Biochemist: The target is a DUF1491 family protein from Aristophania vespae, and the binder is a 64-residue minibinder.

Target sequence: MAYGLKAGLWVRATLRRFNQNGDSALIVKKGDENAGVIFILLTDQQQRSAILQETGHVWRRHNFEADSAHAYAEKIDSFFKKQIRFDPDLWIIEISVKNIDHPLETLLDTRKLAE

Starting design: MSEEEEKEIEENLKEILENLSMMTLENKKKLYKRYKKRGGPKNFLPKKLQEKFLQLVEESIKKQ

Predicted complex (target, then binder):
């Protein structure tokens, strides 16, 4: 069994860190405190969106092509409706960023501790 | 709506309030405008949570 932070602890520590750095970060959907898979909704100043998905040791990025804030919102809603149907225990947090093209996932740790 | 669903929504709202307490006034206002501009609450959340989300953000702004 891999040793790591519980989902709820990781989420709250991460949100505190981003808010203290002046970014807007919040829980959108609470998941299972122990093992809920974590999704991060990124929204930038142009109202574009991307999604980071926790997949063990890495964060998988999902990109969307859309021509308006509303179109991004529709794609995001469809994505999460599908994911929640498969796994109602998932977490969704939202972090505001300057530009979603910057690979925030390279700055995130994962819950699994390094050996 | 079941009692368990209401409890889950209430716990989710409590977490959102805690997150808002860590935000600057400027960031709360940006968050509010962003959600209003995109055409409302996120459709993948329970309806009651969607309805209360903007109210909580607005109330948090007014308290500062």
């Amino acid at each position: 069994m891999a040793y790591g932070l519980k989902a709820g602890l990781w989420v709250r520590a991460t949100l505190r860190r981003f808010n203290q750095n002046g970014d807007s970060a919040l829980i959108v959907k609470k998941g299972d405190e122990n093992a809920g898979v974590i999704f991060i909704l990124l929204t930038d100043q142009q109202q574009r969106s991307a999604i980071l998905q926790e997949t063990g040791h890495v964060w998988r990025r999902h990109n969307f092509e859309a021509d308006s804030a509303h179109a991004y919102a529709e794609k995001i809603d469809s994505f999460f409706k599908k994911q929640i149907r498969f796994d109602p225990d998932l977490w969704i947090i939202e972090i505001s960023v300057k530009n979603i093209d910057h690979p925030l996932e390279t700055l995130l740790d994962t819950r699994k501790l390094a050996e | 709506m079941s009692e368990e669903e209401e409890k889950e929504i209430e716990e989710n709202l409590k977490e959102i309030l805690e997150n808002l307490s860590m935000m600057t006034l400027e960031n709360k206002k940006k968050l509010y405008k962003r959600y209003k501009k995109r055409g409302g609450p996120k459709n993948f959340l329970p309806k009651k949570l969607q309805e209360k989300f903007l109210q909580l953000v607005e109330e948090s702004i007014k308290k500062q």

How does the binder sit?

Structural biologist: Its first helix follows the target strand around L26–V28. Binder N12 and N19 hydrogen-bond to the target backbone, and E15 pairs with target R12. From the second helix, R34 and Y35 engage target E94, while loop residue F44 nestles among target V28, D77, F80, K81, I84 and I92. All structures and outcomes here are computed, not measured, so real binding may differ.

Biochemist: In the first round, which way does affinity move with E15Q and F44I?

Structural biologist: Sharply downward, in the prediction. Q15 loses the salt bridge to target R12. I44 keeps target F80 and I92 but leaves V28 and I84, probably filling that greasy pocket less well. Either mutation could be responsible.

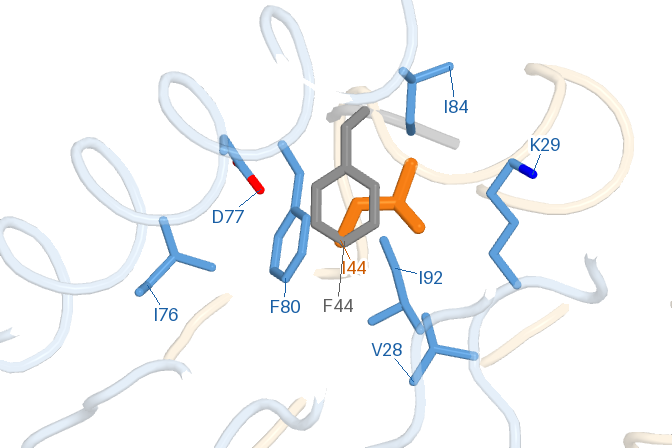
F44I near target V28, F80 and I92, with the old side chain gray, the new one orange and target residues blue. The close-ups each come from a single predicted structure, whose polar contacts are dashed; the discussion ignores those that don't recur across predictions.

Biochemist: Your verdict on N19R with L31F: help, hindrance or neither?

Structural biologist: A major predicted hindrance, with no reliable docking. Both original residues touch target L26, and binder N19 also bonds to the backbone of target I27. Larger side chains may fit awkwardly together there.

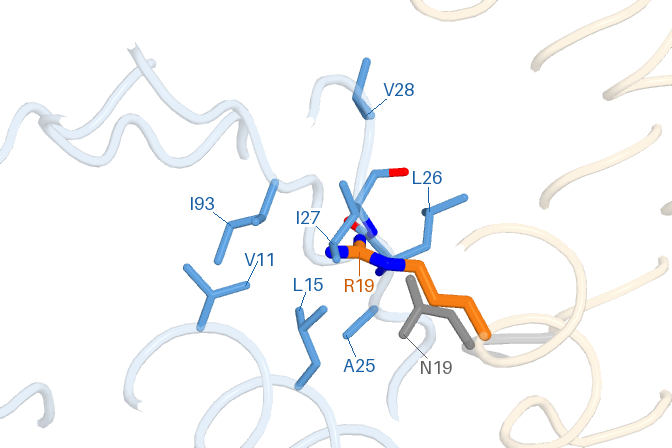
N19R laid onto the earlier pose, near target L26 and I27.

Biochemist: Would R38F with N43Y improve the binder?

Structural biologist: Probably not; it looks far worse. F38 trades a salt bridge with target D77 for packing on Q47 and A69, while Y43 stays against D77. Binder K42 also loses its pairing with target E94, so weaker charge complementarity may contribute.

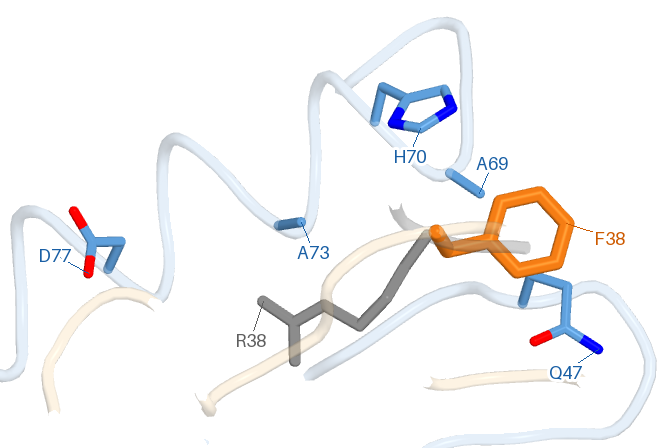
R38F near target Q47, A69 and D77.

Biochemist: True or false: K7R with E58K would outperform the parent sequence.

Structural biologist: True, as modelled, and both carry forward. Neither position touches the target steadily before or after, so contacts don't explain the gain.

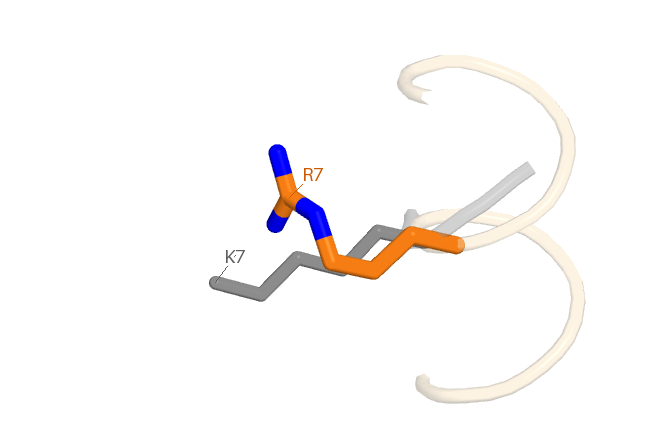
K7R, with no target residue close enough to draw.

Biochemist: Where does affinity go with N19A and F44H?

Structural biologist: The prediction falls steeply, and the binder's placement becomes uncertain. Alanine cannot make a side-chain hydrogen bond to target I27, and histidine brings polarity into F44's largely hydrophobic pocket. Either might matter.

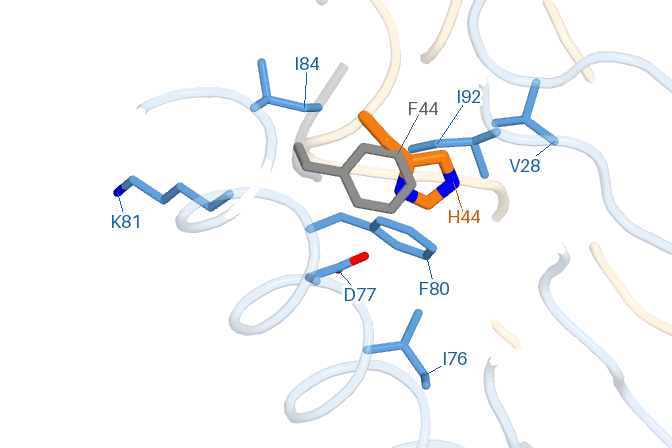
F44H among target V28, F80, I84 and I92.

Biochemist: Do N12D and L31D help, hinder or neither?

Structural biologist: They hinder badly in the model, leaving no dependable pose. Binder N12 bonds to the backbone of target V28 and K30, and aspartate lacks its amide donor. D31 would put a charge where leucine covers the oily target L26.

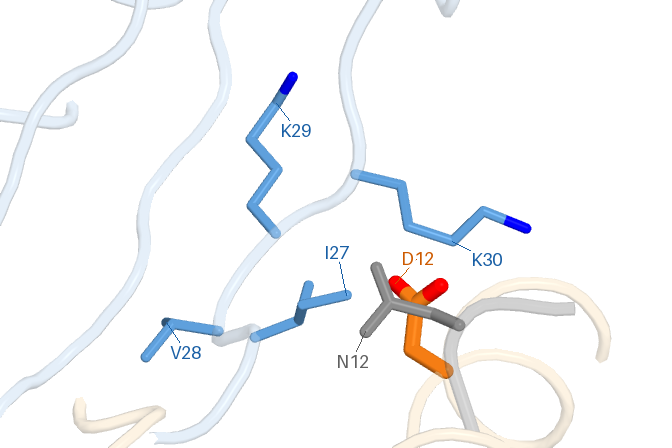
N12D beside target V28, K29 and K30.

Biochemist: Would E15N with E18A make a better binder?

Structural biologist: Probably not; it looks much worse, with no convincing placement. Binder E18 has no steady contact to lose, so suspicion falls on losing E15's salt bridge to target R12 and its packing on I27 and K30.

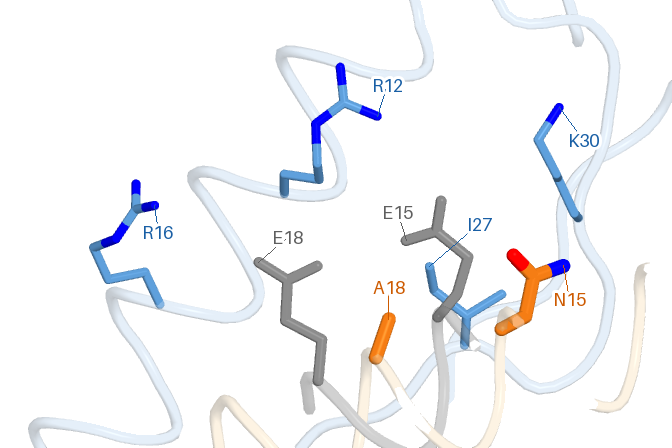
E15N and E18A near target R12, R16, I27 and K30.

Biochemist: True or false: N19F with R38F would beat the parent sequence.

Structural biologist: False; they roughly tie in the prediction, and the parent sequence stays. F19 gives up the backbone hydrogen bond but spreads over target R12, L15, L26 and I27, perhaps compensating. So position 19 can accept bulk. F38 rests on target A69, as R38 does in this parent sequence.

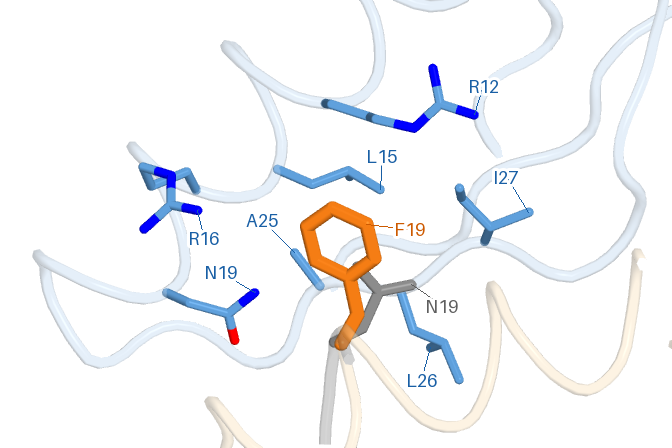
N19F near target R12, L15, L26 and I27.

Biochemist: Which direction does affinity take with R34L and F44W?

Structural biologist: Far downward, by the model. W44 keeps the pocket contacts and adds a hydrogen bond to target D77, though binder N43 loses its own bond there. L34 still touches target T43 but cannot pair with E94, a plausible cost that isn't separable from the tryptophan's effect.

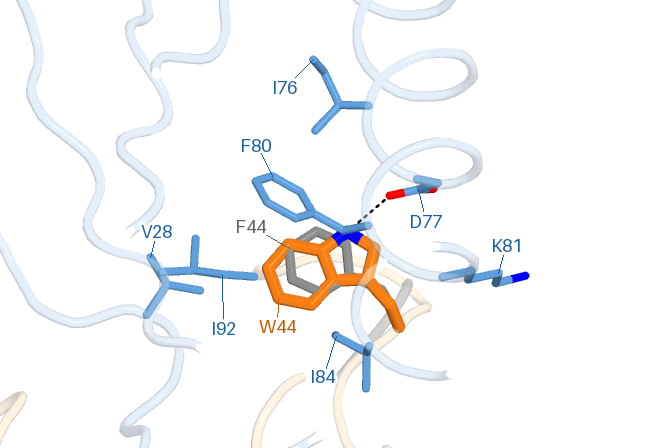
F44W among target V28, D77, F80 and I92.

Biochemist: What is your verdict on N19Q with M23A?

Structural biologist: A large computed hindrance, without a trustworthy pose. The longer glutamine may misplace the amide that bonds to target I27, while alanine would give up methionine's reach to target S24 and L26.

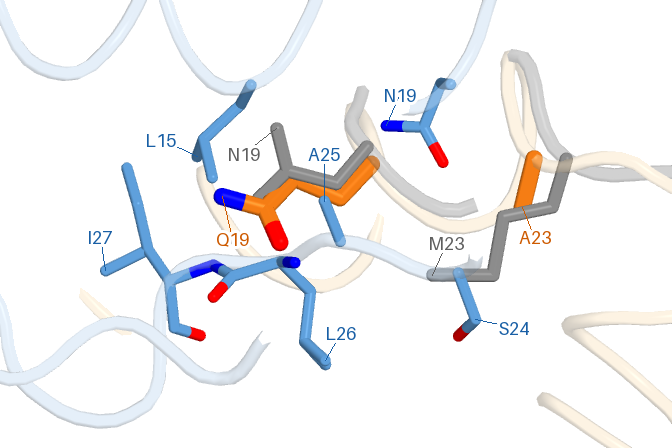
N19Q and M23A laid onto the earlier pose, near target S24, L26 and I27.

Biochemist: Would N19S with M23L be an improvement?

Structural biologist: Probably, yes; it is predicted to be better, and both join the parent sequence. S19 keeps the backbone hydrogen bond to target I27 and now packs on I27 as well as L26, suggesting that a compact hydroxyl suits this strand. L23 keeps target S24 but leaves L26. The credit belongs to the pair.

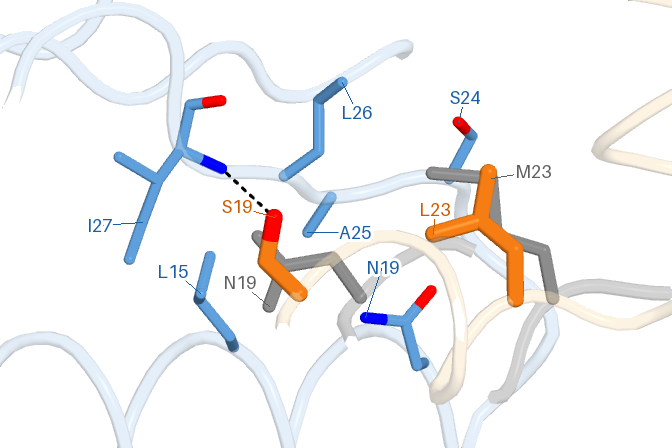
N19S and M23L near target S24, L26 and I27.

Biochemist: True or false: N12K with S19N would outdo the parent sequence.

Structural biologist: False; it is expected to fall far short, with no settled docking. Asparagine is accommodated at 19 in earlier designs, so I suspect K12. It replaces the amide that bonds to the target backbone and brings positive charge beside target K29 and K30.

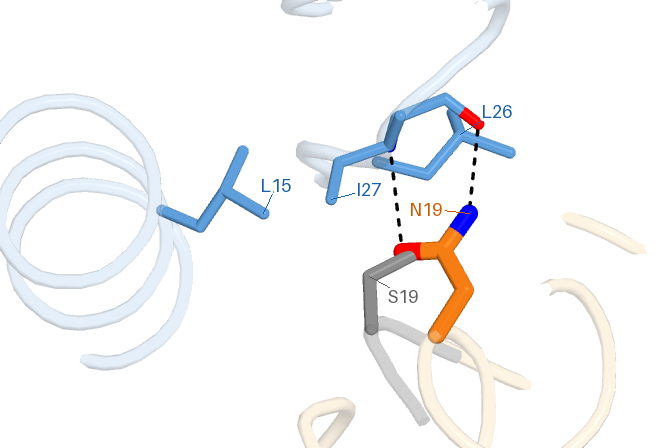
S19N near target L15, L26 and I27.

Biochemist: How does affinity shift with E15R and F44L?

Structural biologist: Steeply downward, as computed. R15 gains a salt bridge to target E33 but faces R12 with like charge. L44 retains only target D77 and F80 from the pocket, and binder N12 loses its bond to target V28.

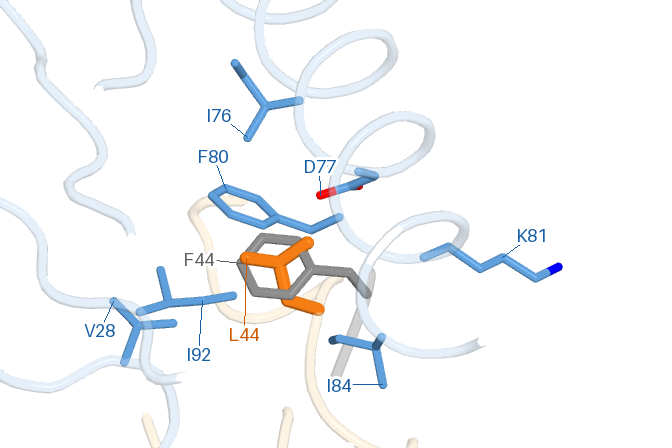
F44L near target V28, D77, F80 and I92.

Biochemist: Are E15K and L45K a help, a hindrance or neither?

Structural biologist: A severe predicted hindrance, and the pose is unresolved. K15 would turn attraction to target R12 into repulsion. K45 would replace leucine's packing on target V28 and K29 with another positive charge along an already basic stretch.

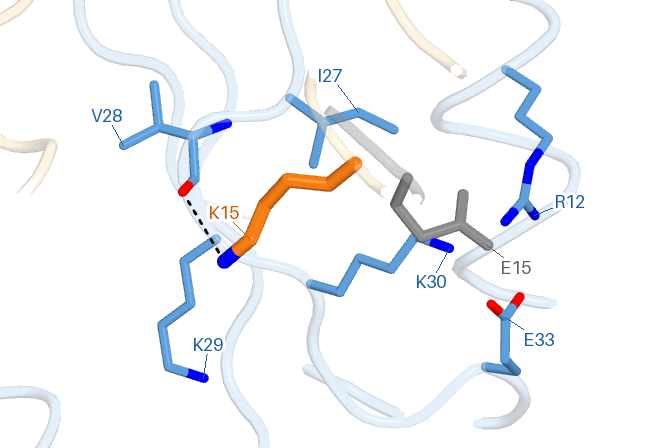
E15K near target R12, K30 and E33.

Biochemist: Would E15Y with L23V make the binder better?

Structural biologist: Probably not; it looks essentially unchanged, so neither is kept. Y15 loses the salt bridge but packs on target I27, K30, E33 and W91 and hydrogen-bonds to E33. Binder E18 takes over the pairing with target R12, which may offset the loss. V23 only grazes the target, where leucine rests on S24.

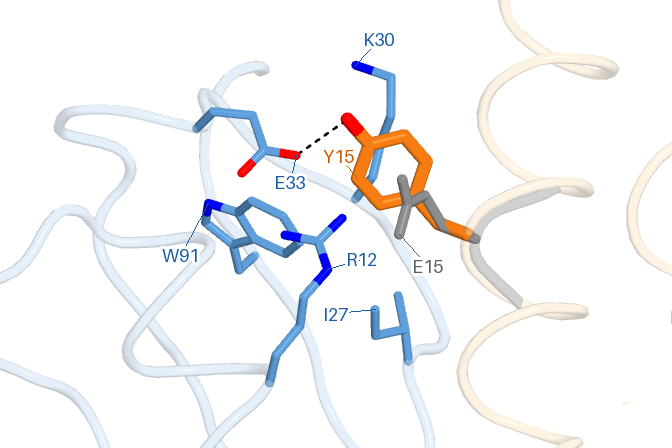
E15Y near target R12, I27, E33 and W91.

Biochemist: True or false: M22F with F44D would surpass the parent sequence.

Structural biologist: False; the model puts it far behind. F22 touches target L15 and N19, just as methionine does. D44, however, all but abandons the pocket, merely brushing target K81. A short carboxylate is ill suited to hydrophobic walls beside acidic target D77, making it the likelier cause.

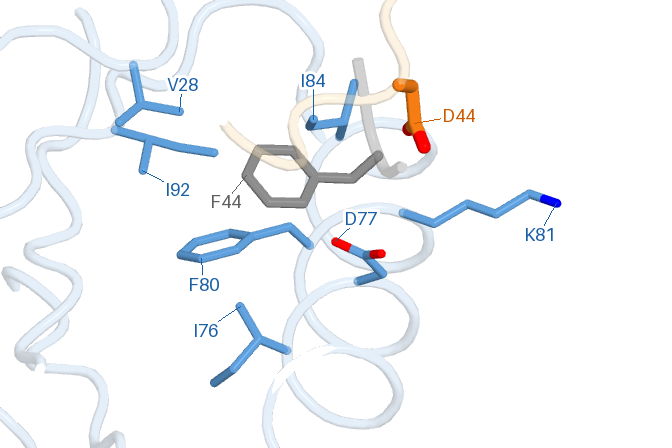
F44D near target D77, F80, K81 and I92.

Biochemist: Which way does affinity go with R38K and F44L?

Structural biologist: Well down, in the prediction. K38 leaves target A73 and scarcely reaches H70. L44 holds only target F80 and I92, again suggesting that leucine cannot cover what the ring does.

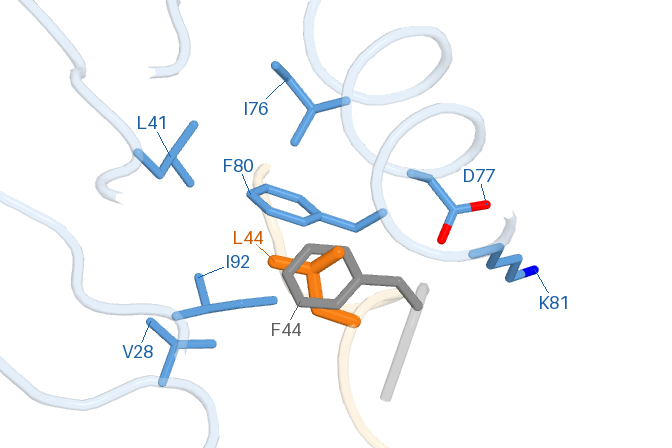
F44L near target V28, F80, K81 and I92.

Biochemist: And your verdict on M22L with K42P?

Structural biologist: A predicted help, and both are kept. L22 preserves the packing on target L15 and N19. P42 gives up the salt bridge to target E94 and makes little contact, but binder R38 gains a backbone hydrogen bond to target H70, and N43 bonds to target K81. Proline may steady the loop around F44, though its effect isn't isolated.

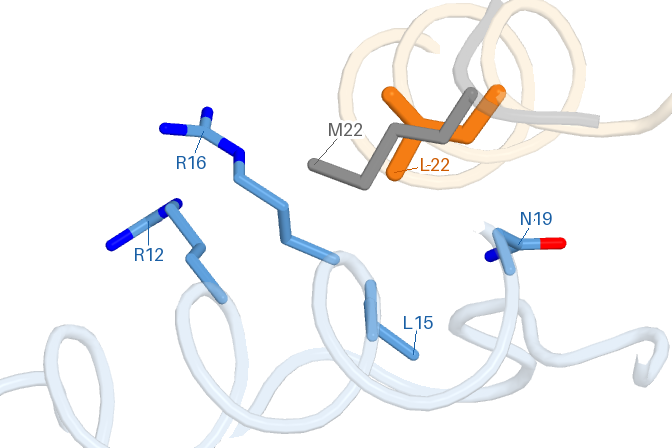
M22L near target L15, R16 and N19.

Biochemist: Which design comes out best overall?

Structural biologist: That one, carrying K7R, N19S, M22L, M23L, K42P and E58K. It is predicted to bind far better than the starting design, with a confidently modelled interface.

Final design: MSEEEEREIEENLKEILESLSLLTLENKKKLYKRYKKRGGPPNFLPKKLQEKFLQLVKESIKKQ

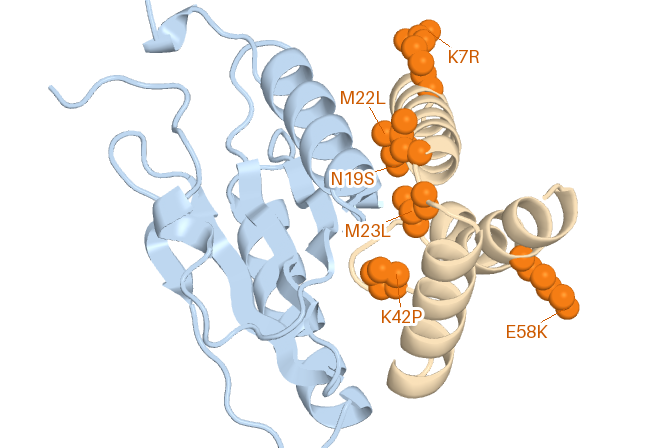
The final complex, with the target pale blue, the binder pale orange and side chains that differ from the start as orange spheres.

Biochemist: So what does this target want from a binder?

Structural biologist: The predictions favor phenylalanine at binder position 44, filling the pocket lined by target V28, F80, I84 and I92. Along the target strand, they favor backbone hydrogen bonds from binder N12 and S19, with leucines at 22, 23, 31 and 45 packing nearby. Binder E15 complements target R12, although tyrosine looks tolerable when E18 takes over that pairing. Binder R34 and Y35 engage target E94, R38 and N43 engage target D77, and proline is welcome at 42.

The predictions disfavor replacing F44, putting charge at 12, 31 or 45, and placing a positive residue at 15. Because the mutations all come in pairs, each of these single-position preferences remains an inference.